# Fitting a minibinder to a helix and a loop on a DUF1572 protein

How do you cover a surface that is partly oily and partly polar? This site on a bacterial DUF1572 domain-containing protein combines a helical face, bearing aromatic, aliphatic and charged side chains, with a loop carrying a tryptophan and several hydroxyls. A binder has to bury the greasy parts without leaving polar groups stranded.

Target sequence: MSHQITTQIALHLKQAYFGGNWTTSNFKDQVSNVTWQEANLAIKKGNSIAKLLFHCNYYINGLIPVLQGGTLDIKDKFSFESPVLTCEADWEQLKQKSWDEAELIASLIEKLPDSYLFDDFVEAKYGNYYRNFHGLIEHCHYHLGQIAIIKKEIKQ

Starting binder, 63 residues: SEKEEKEMKKEVIVRIASSYLAYAIRVADEETRKQLYSYLNKLANSDDAEKENKKLMEFVKSL

In silico complex, binder last:
Amino acid sequence: MSHQITTQIALHLKQAYFGGNWTTSNFKDQVSNVTWQEANLAIKKGNSIAKLLFHCNYYINGLIPVLQGGTLDIKDKFSFESPVLTCEADWEQLKQKSWDEAELIASLIEKLPDSYLFDDFVEAKYGNYYRNFHGLIEHCHYHLGQIAIIKKEIKQ
Amino acid sequence: SEKEEKEMKKEVIVRIASSYLAYAIRVADEETRKQLYSYLNKLANSDDAEKENKKLMEFVKSL
Repeated sequence: MSHQITTQIALHLKQAYFGGNWTTSNFKDQVSNVTWQEANLAIKKGNSIAKLLFHCNYYINGLIPVLQGGTLDIKDKFSFESPVLTCEADWEQLKQKSWDEAELIASLIEKLPDSYLFDDFVEAKYGNYYRNFHGLIEHCHYHLGQIAIIKKEIKQ
Repeated sequence: SEKEEKEMKKEVIVRIASSYLAYAIRVADEETRKQLYSYLNKLANSDDAEKENKKLMEFVKSL
């Protein structure tokens, strides 16, 4: 079974998190110099860096069980309901969970045959896996860019 | 074909750059927004999307 497309999708997602992507930016490096207090800052009634990282990871966390034969159990209305950070350890835990789950989902995606990409993602109304994986990647890049701008404002 | 693969790669690069810059474009002043669109247009019309994308990302870093 061919895995050429699924391997490229998995690599692209890992690059958004860990580097090597076309934006010259990635989540891990972007937040590496962000303290837990800075990660909590909500500028102009917007979402904080911590909420945005949680938000991206929320969808990855929801997809992992689906790729393991389970169900899609997340709902959009909870996607910004991040735990409140009260110390550096809380921030380190959120970051570590995000990195671990990005690595895990990439490993699950690259094991899928390319033909799997044309199957319905959960239900027909959600489209196929190809659309949903690329949507996830684009969604991550949107918030990566948002984090980069917010970080510049915080670090001024 | 190689031409089709090159154009598909450019399309992905353009989509990713656009996604990455969407927030910056929304909050930028008018002059910066015009510059970002100019870079995106050069990227979309280029024969070397990776080269033009690197120029765009360097501009974004300078902001």

All structures here are predicted, and every verdict on binding is computed from them rather than measured.

The binder starts with helix 1 along the target's helical face and helix 3 beside the target's loop, Trp22 to Ser25. Each variant edits the template, meaning the best binder so far.

## Variant 1: Val12 to Thr, Ala17 to Gln

Both edits add polarity to helix 1, where Val12 rests on the target's Trp22 and Ala17 has no steady contact. When the pair is modeled, the complex is strongly destabilized. No reliable pose emerges, so neither edit can be singled out.

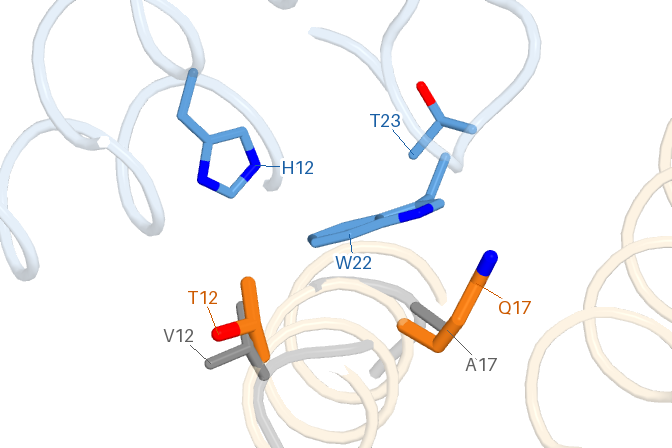
Val12 to Thr and Ala17 to Gln overlaid on the template pose near target His12, Trp22 and Thr23, with old side chains gray, new ones orange and target residues blue. Each close-up shows one of several predicted models, with close polar atoms joined by dashes; only those that persist from model to model count as bonds in the text.

## Variant 2: Ala17 to Gln, Tyr39 to Arg

Neither Ala17 nor helix 2's Tyr39 touches the target steadily. The combination is predicted to be very unfavorable for binding. Its placement is uncertain, and the original contacts offer no explanation.

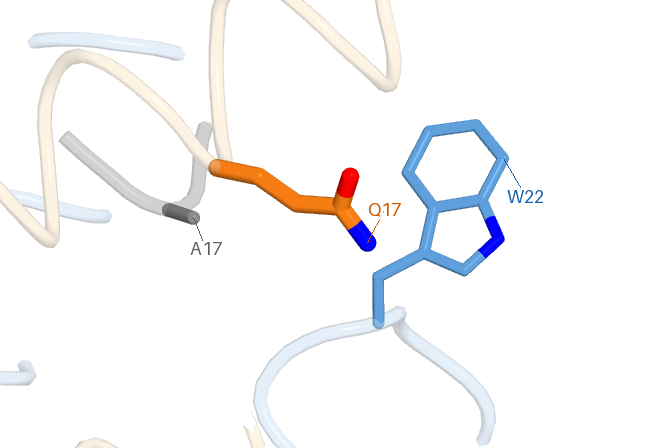
Ala17 to Gln overlaid on the template pose beside target Trp22.

## Variant 3: Ala17 to Gln, Lys61 to His

The same glutamine now accompanies an edit in helix 3, where Lys61 makes a backbone hydrogen bond with the target's Lys152. In our computational screen, this pair is predicted to weaken binding sharply. Glutamine has now appeared in three unresolved complexes, though always with a second edit and always on the starting binder.

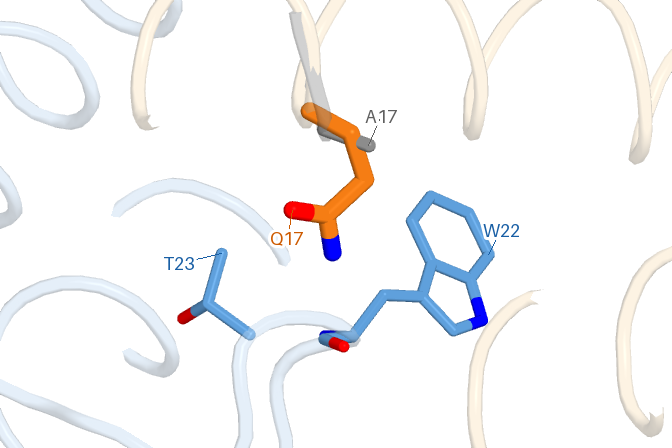
Ala17 to Gln overlaid on the template pose near target Trp22 and Thr23.

## Variant 4: Ile16 to His, Tyr20 to Leu

These positions sit mid-interface: Ile16 lies against the target's His12 and His141, while Tyr20 spans its Thr23, Ser25, Leu144 and Gly145. The edited binder is expected to bind far less avidly than the template, and it finds no dependable pose. A polar ring at 16 and a shorter side chain at 20 could each spoil the packing.

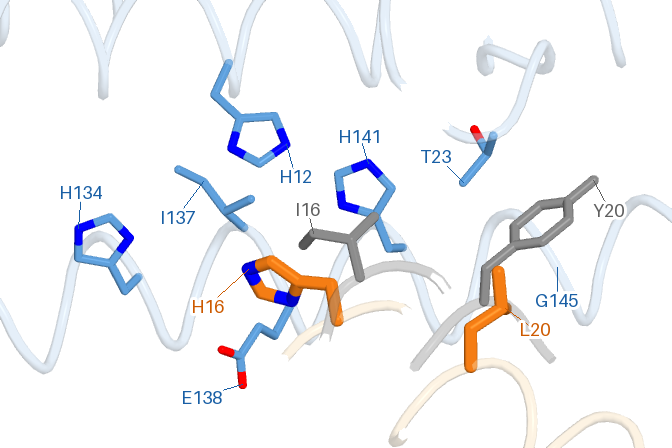
Ile16 to His and Tyr20 to Leu overlaid on the template pose among target His12, Thr23, His141 and Gly145.

## Variant 5: Tyr20 to Arg, Ala24 to Gln

Tyr20 bridges the target's loop and helix, and Ala24, one turn along, touches the target's Ile149. In this binder, the edits greatly reduce predicted binding. The model cannot place the variant with confidence. Long polar side chains may be poor substitutes for a ring and a methyl group on this largely nonpolar patch.

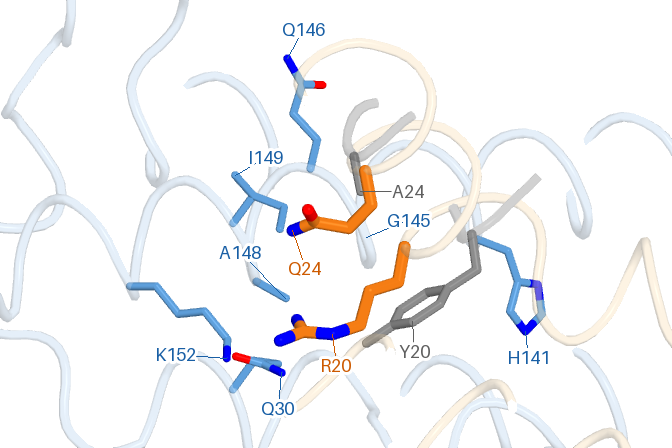
Tyr20 to Arg and Ala24 to Gln overlaid on the template pose near target Gly145, Ala148 and Ile149.

## Variant 6: Ala24 to Gly, Lys61 to His

Ala24 gives up the methyl that meets the target's Ile149, and histidine replaces the lysine that bonds through backbone to the target's Lys152. Here is the computed call: binding is up, and both edits enter the template.

Gly24 only grazes Ile149, while His61 hydrogen bonds to the target's Thr24 and the backbone of Thr23. Histidine can donate and accept hydrogen bonds, which suits this loop, and glycine may let helix 1 settle differently. His61 did not rescue variant 3, so the credit stays with the pair.

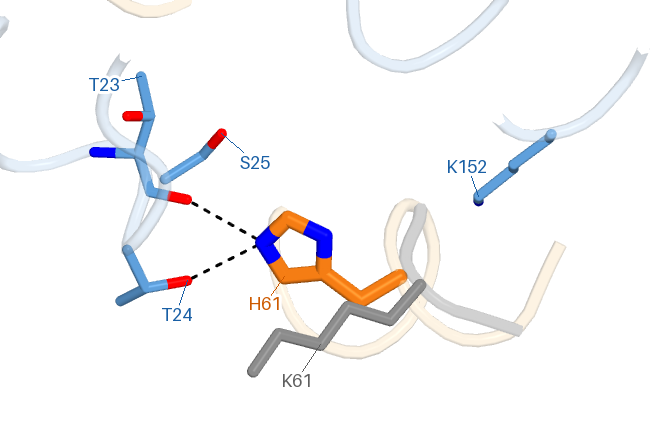
Lys61 to His with target Thr23, Thr24, Ser25 and Lys152.

## Variant 7: Ile16 to Val, His61 to Phe

Ile16 contacts the target's His12 and His141, and His61 bonds to its loop threonines. When these edits are modeled, the complex is badly destabilized, with no trustworthy pose. Valine is a carbon short, and phenylalanine's ring cannot make histidine's hydrogen bonds; either loss could matter.

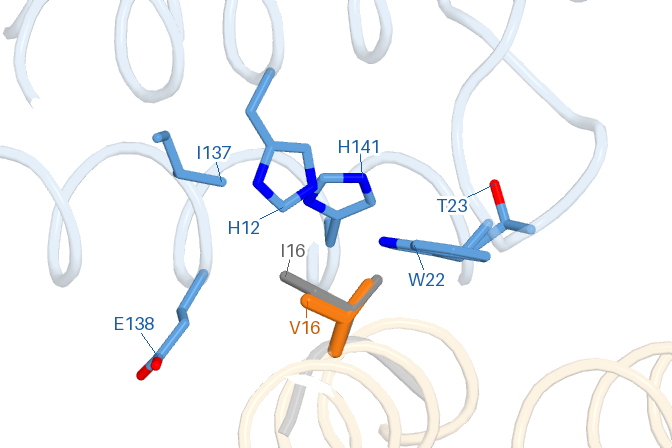
Ile16 to Val overlaid on the template pose near target His12, Trp22 and His141.

## Variant 8: Asp48 to Asn, His61 to Asn

Asp48 sits in a binder loop with no steady target contact, whereas His61 engages the target's Thr23 and Thr24. This pair is predicted to be highly unfavorable for binding. Neither asparagine holds on to the target, the binder shifts, and its Arg15 and Ser19 leave the target's Glu138. Polarity alone seems insufficient at 61, where histidine's reach and shape may count too.

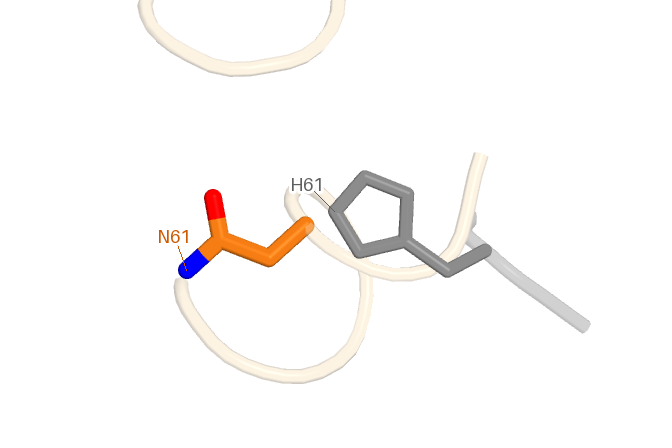
His61 to Asn, with the old binder overlaid on the new pose and no target residue near enough to draw.

## Variant 9: Val12 to Ile, Tyr20 to Leu

In this template, Val12 just brushes the target's His12 and Trp22, and Tyr20 adds a hydrogen bond with the target's Ser25 to its packing. Our screen predicts that the edits weaken binding severely. As in variant 4, a binder carrying Leu20 has no clear pose, suggesting that leucine cannot replace tyrosine's broad ring and hydroxyl.

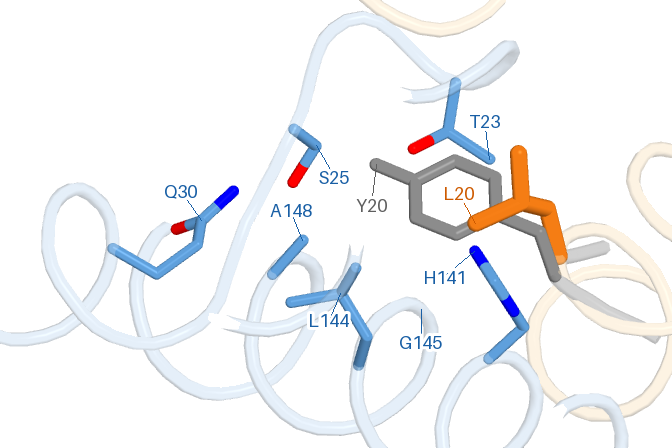
Tyr20 to Leu overlaid on the template pose near target Thr23, Ser25, Leu144 and Gly145.

## Variant 10: Lys9 to Met, Arg15 to Lys

On helix 1, Lys9 leans on the target's Trp22 and Arg15 on its Glu138. This binder is expected to bind less avidly than the template.

Met9 keeps the tryptophan contact, and Lys15 forms a salt bridge with Glu138. Elsewhere, Ile16 trades the target's His12 for Trp22 and His61 gains a backbone bond with its Lys152, but Ser19 loses Glu138 and Tyr20 loses its Ser25 bond. The salt bridge apparently does not pay for the rearrangement.

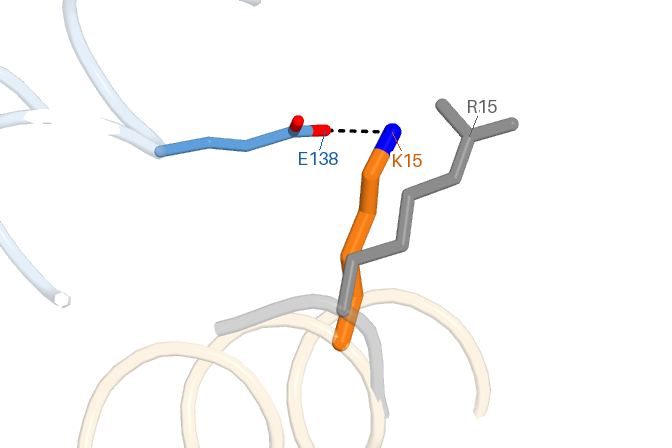
Arg15 to Lys beside target Glu138.

## Variant 11: Ile13 to Leu, Asn53 to Gln

Both residues meet the target's Trp22: Ile13 packs against it, and Asn53, from helix 3, hydrogen bonds to its backbone. In the model, these edits cut binding drastically and leave the pose unresolved. They preserve chemistry but alter branching and length, so exact geometry probably matters here.

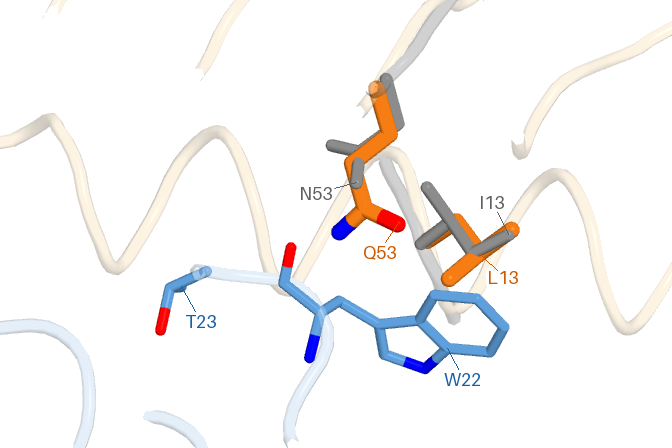
Ile13 to Leu and Asn53 to Gln overlaid on the template pose around target Trp22 and Thr23.

## Variant 12: Ile13 to Val, Glu50 to Arg

Ile13 sits against the target's Trp22, which helix 3's Glu50 scarcely reaches. Here is the computed call: binding is far down, with no convincing pose. Trimming the isoleucine may loosen the tryptophan's seat, although the charge reversal could equally be responsible.

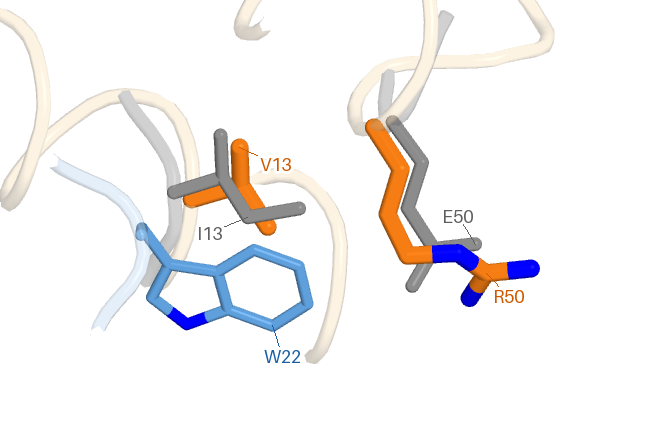
Ile13 to Val and Glu50 to Arg overlaid on the template pose beside target Trp22.

## Variant 13: Ser19 to Asp, Ala22 to Val

These small helix 1 residues lie against the target's Glu138 and Tyr142, respectively. When the replacements are modeled, the complex is greatly destabilized and its arrangement uncertain. Aspartate would put a negative charge beside the glutamate, and valine may crowd the tyrosine.

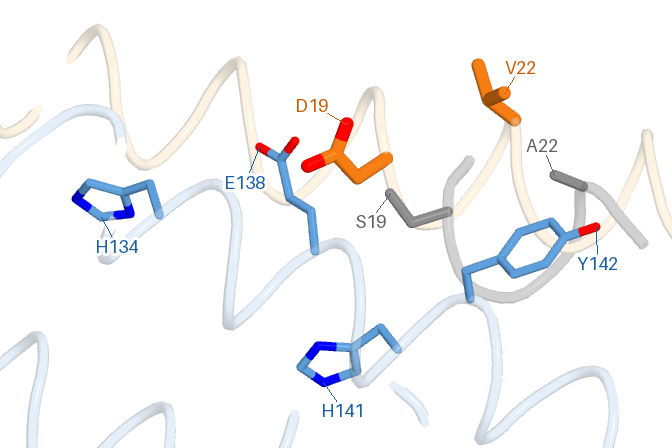
Ser19 to Asp and Ala22 to Val overlaid on the template pose near target Glu138, His141 and Tyr142.

## Variant 14: Ala17 to Gln, Tyr37 to Lys

Neither Ala17 in helix 1 nor Tyr37 in helix 2 has a steady target contact. The pair is predicted to be favorable for binding, and both edits join the template.

Gln17 hydrogen bonds to the backbone of the target's Trp22 and packs against Thr23, while Lys37 makes no lasting contact. Glu50 gains a hydrogen bond to Trp22, Ile16 moves from the target's His12 to Trp22, and Met57 picks up its Thr24, though Tyr20 loses its Ser25 bond.

An amide is a natural partner for exposed loop backbone, yet the same glutamine featured in variants 1 to 3. Its value probably depends on context: Gly24, Lys37 or the combination with His61 may let it fit.

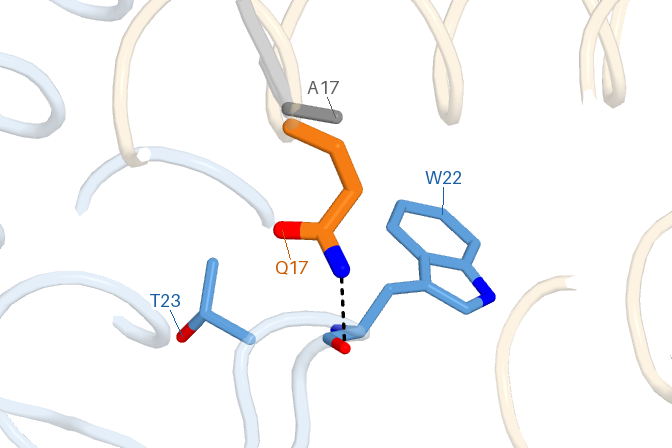
Ala17 to Gln with target Trp22 and Thr23.

## Variant 15: Lys9 to Arg, Gln17 to Lys

Lys9 rests on the target's Trp22, and Gln17 holds that residue's backbone and touches Thr23. In our screen, the edits are predicted to weaken binding markedly.

Arg9 has no steady contact, and Lys17 bonds to the target's Thr24 instead. Val60 gains a backbone bond with the target's Lys152, but Glu50 loses Trp22, Tyr20 loses Thr23 and Ser19 loses Glu138. The loosened grip around the tryptophan is a likely cause.

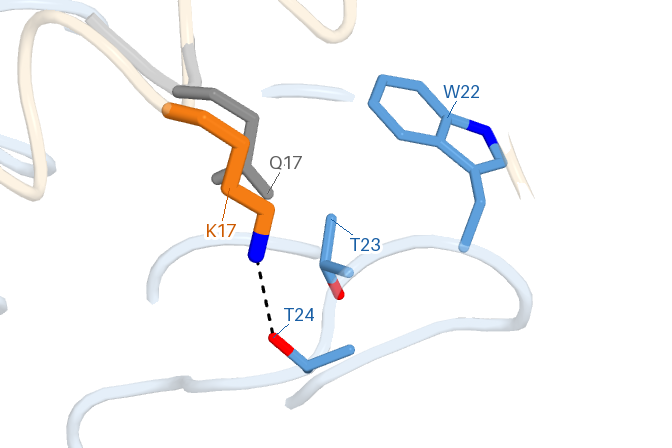
Gln17 to Lys with target Trp22, Thr23 and Thr24.

## Variant 16: Arg15 to Asn, Gln17 to Tyr

Arg15 now forms a salt bridge with the target's Glu138, while Gln17 engages its Trp22 and Thr23. The edited binder is expected to bind much less avidly than the template, and no firm pose appears. Asparagine lacks arginine's charge and reach, and tyrosine may be too bulky beside the loop.

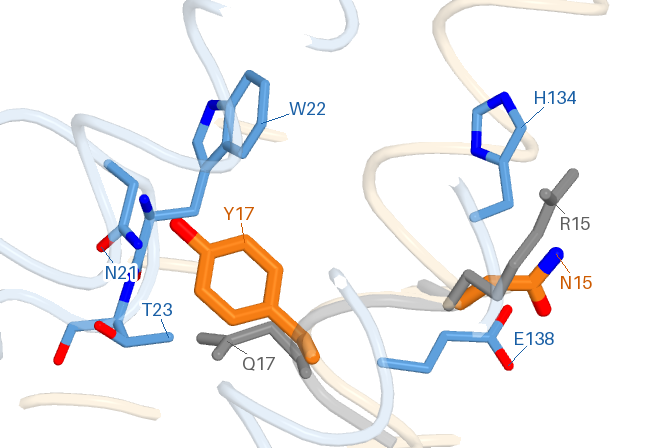
Arg15 to Asn and Gln17 to Tyr overlaid on the template pose near target Trp22, Thr23 and Glu138.

## Variant 17: Val12 to Thr, Ser19 to Ala

Val12 touches the target's Trp22, and Ser19 its Glu138. In this binder, the edits barely alter predicted binding, so the template stays as it is. Thr12 and Ala19 keep the same partners. Threonine matches valine's shape, and serine's hydroxyl looks dispensable, suggesting that size matters most at these positions.

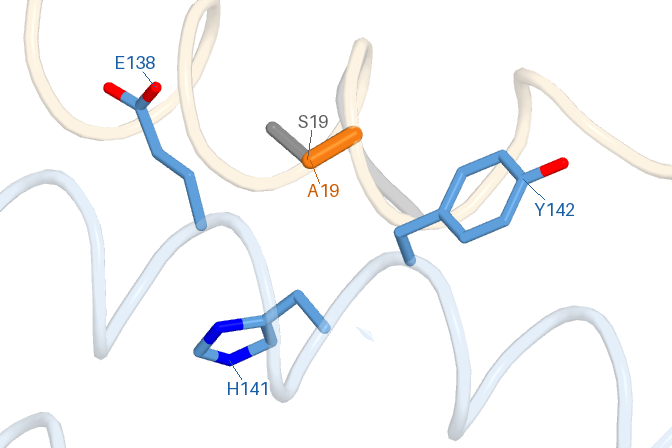
Ser19 to Ala near target Glu138, His141 and Tyr142.

## Variant 18: Tyr20 to Asn, Val27 to Ala

Tyr20 covers the target's Thr23, Ser25, Leu144 and Gly145, while Val27, further along helix 1, skims its Ile149. Here is the computed call: binding is steeply down, with no credible pose. Asparagine, like leucine and arginine, probably cannot fill the ring's place, although each replacement came with another edit.

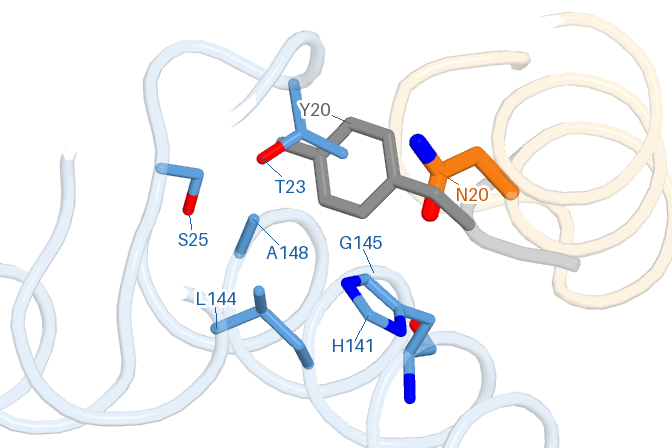
Tyr20 to Asn overlaid on the template pose near target Thr23, Ser25, Leu144 and Gly145.

## Variant 19: Gln17 to Ala, Ala28 to Ser

Gln17 contacts the target's Trp22 backbone and Thr23; Ala28, in a binder loop, has no steady partner. When the pair is modeled, the complex is destabilized.

Neither new residue engages the target. Tyr20 and His61 regain hydrogen bonds to the target's Ser25 and Thr23, but Glu50 loses Trp22, and Met57 and His61 stop packing against Thr24. This partly undoes variant 14's contact changes, supporting a role for Gln17 without isolating it from Ser28.

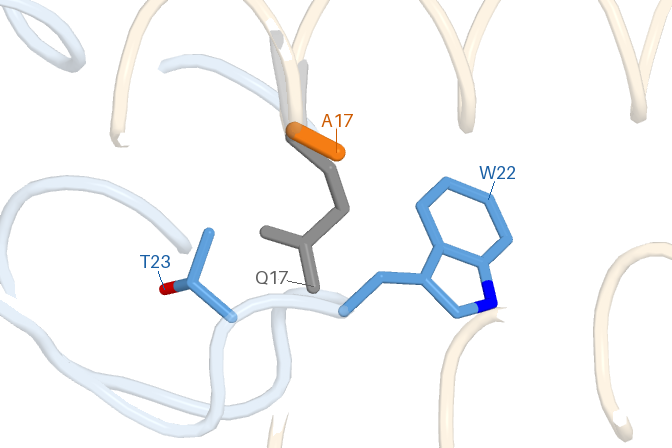
Gln17 to Ala with target Trp22 and Thr23.

## The final design

The overall best is variant 14, carrying Ala17 to Gln, Ala24 to Gly, Tyr37 to Lys and Lys61 to His. It is predicted to bind far better than the starting binder, and its interface is modeled with confidence.

Final sequence: SEKEEKEMKKEVIVRIQSSYLAYGIRVADEETRKQLKSYLNKLANSDDAEKENKKLMEFVHSL

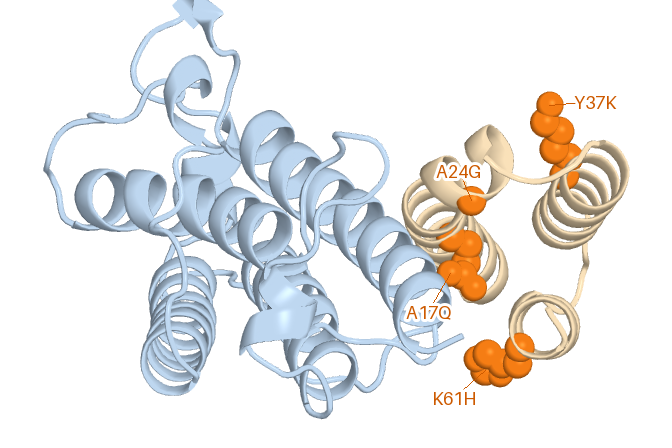
The whole final complex, with the target pale blue, the binder pale orange and side chains that differ from the start as orange spheres.

## What this target wants

The predictions favor surrounding the target's Trp22 with close packing and hydrogen bonds. The binder's Lys9, Val12, Ile13 and Ile16 supply the packing, Glu50 bonds to the tryptophan, and Gln17 and Asn53 hold its backbone. Further along the loop, Met57 covers the target's threonines and His61 bonds to Thr24. Gln17 is favored only in the setting of Gly24, Lys37 and His61.

On the target's helix, the models favor tyrosine at binder position 20, linking Leu144 and Gly145 to the loop, and arginine at 15, opposite Glu138. Positions 19 and 22 appear to need small side chains, as does 24. The binder's Tyr23 covers the target's Tyr142, Gln146 and Ile149, and Arg26 bonds to Tyr142, though neither was varied.

Because edits came in pairs, the cautions are inferences: avoid replacing Tyr20, reshaping Ile13 or Ile16, putting an acid beside the target's Glu138, or giving up the loop's hydrogen bonds. Apart from threonine at 12 with alanine at 19, even conservative swaps tend to fare poorly, so the predictions favor matching shape and reach as well as chemistry.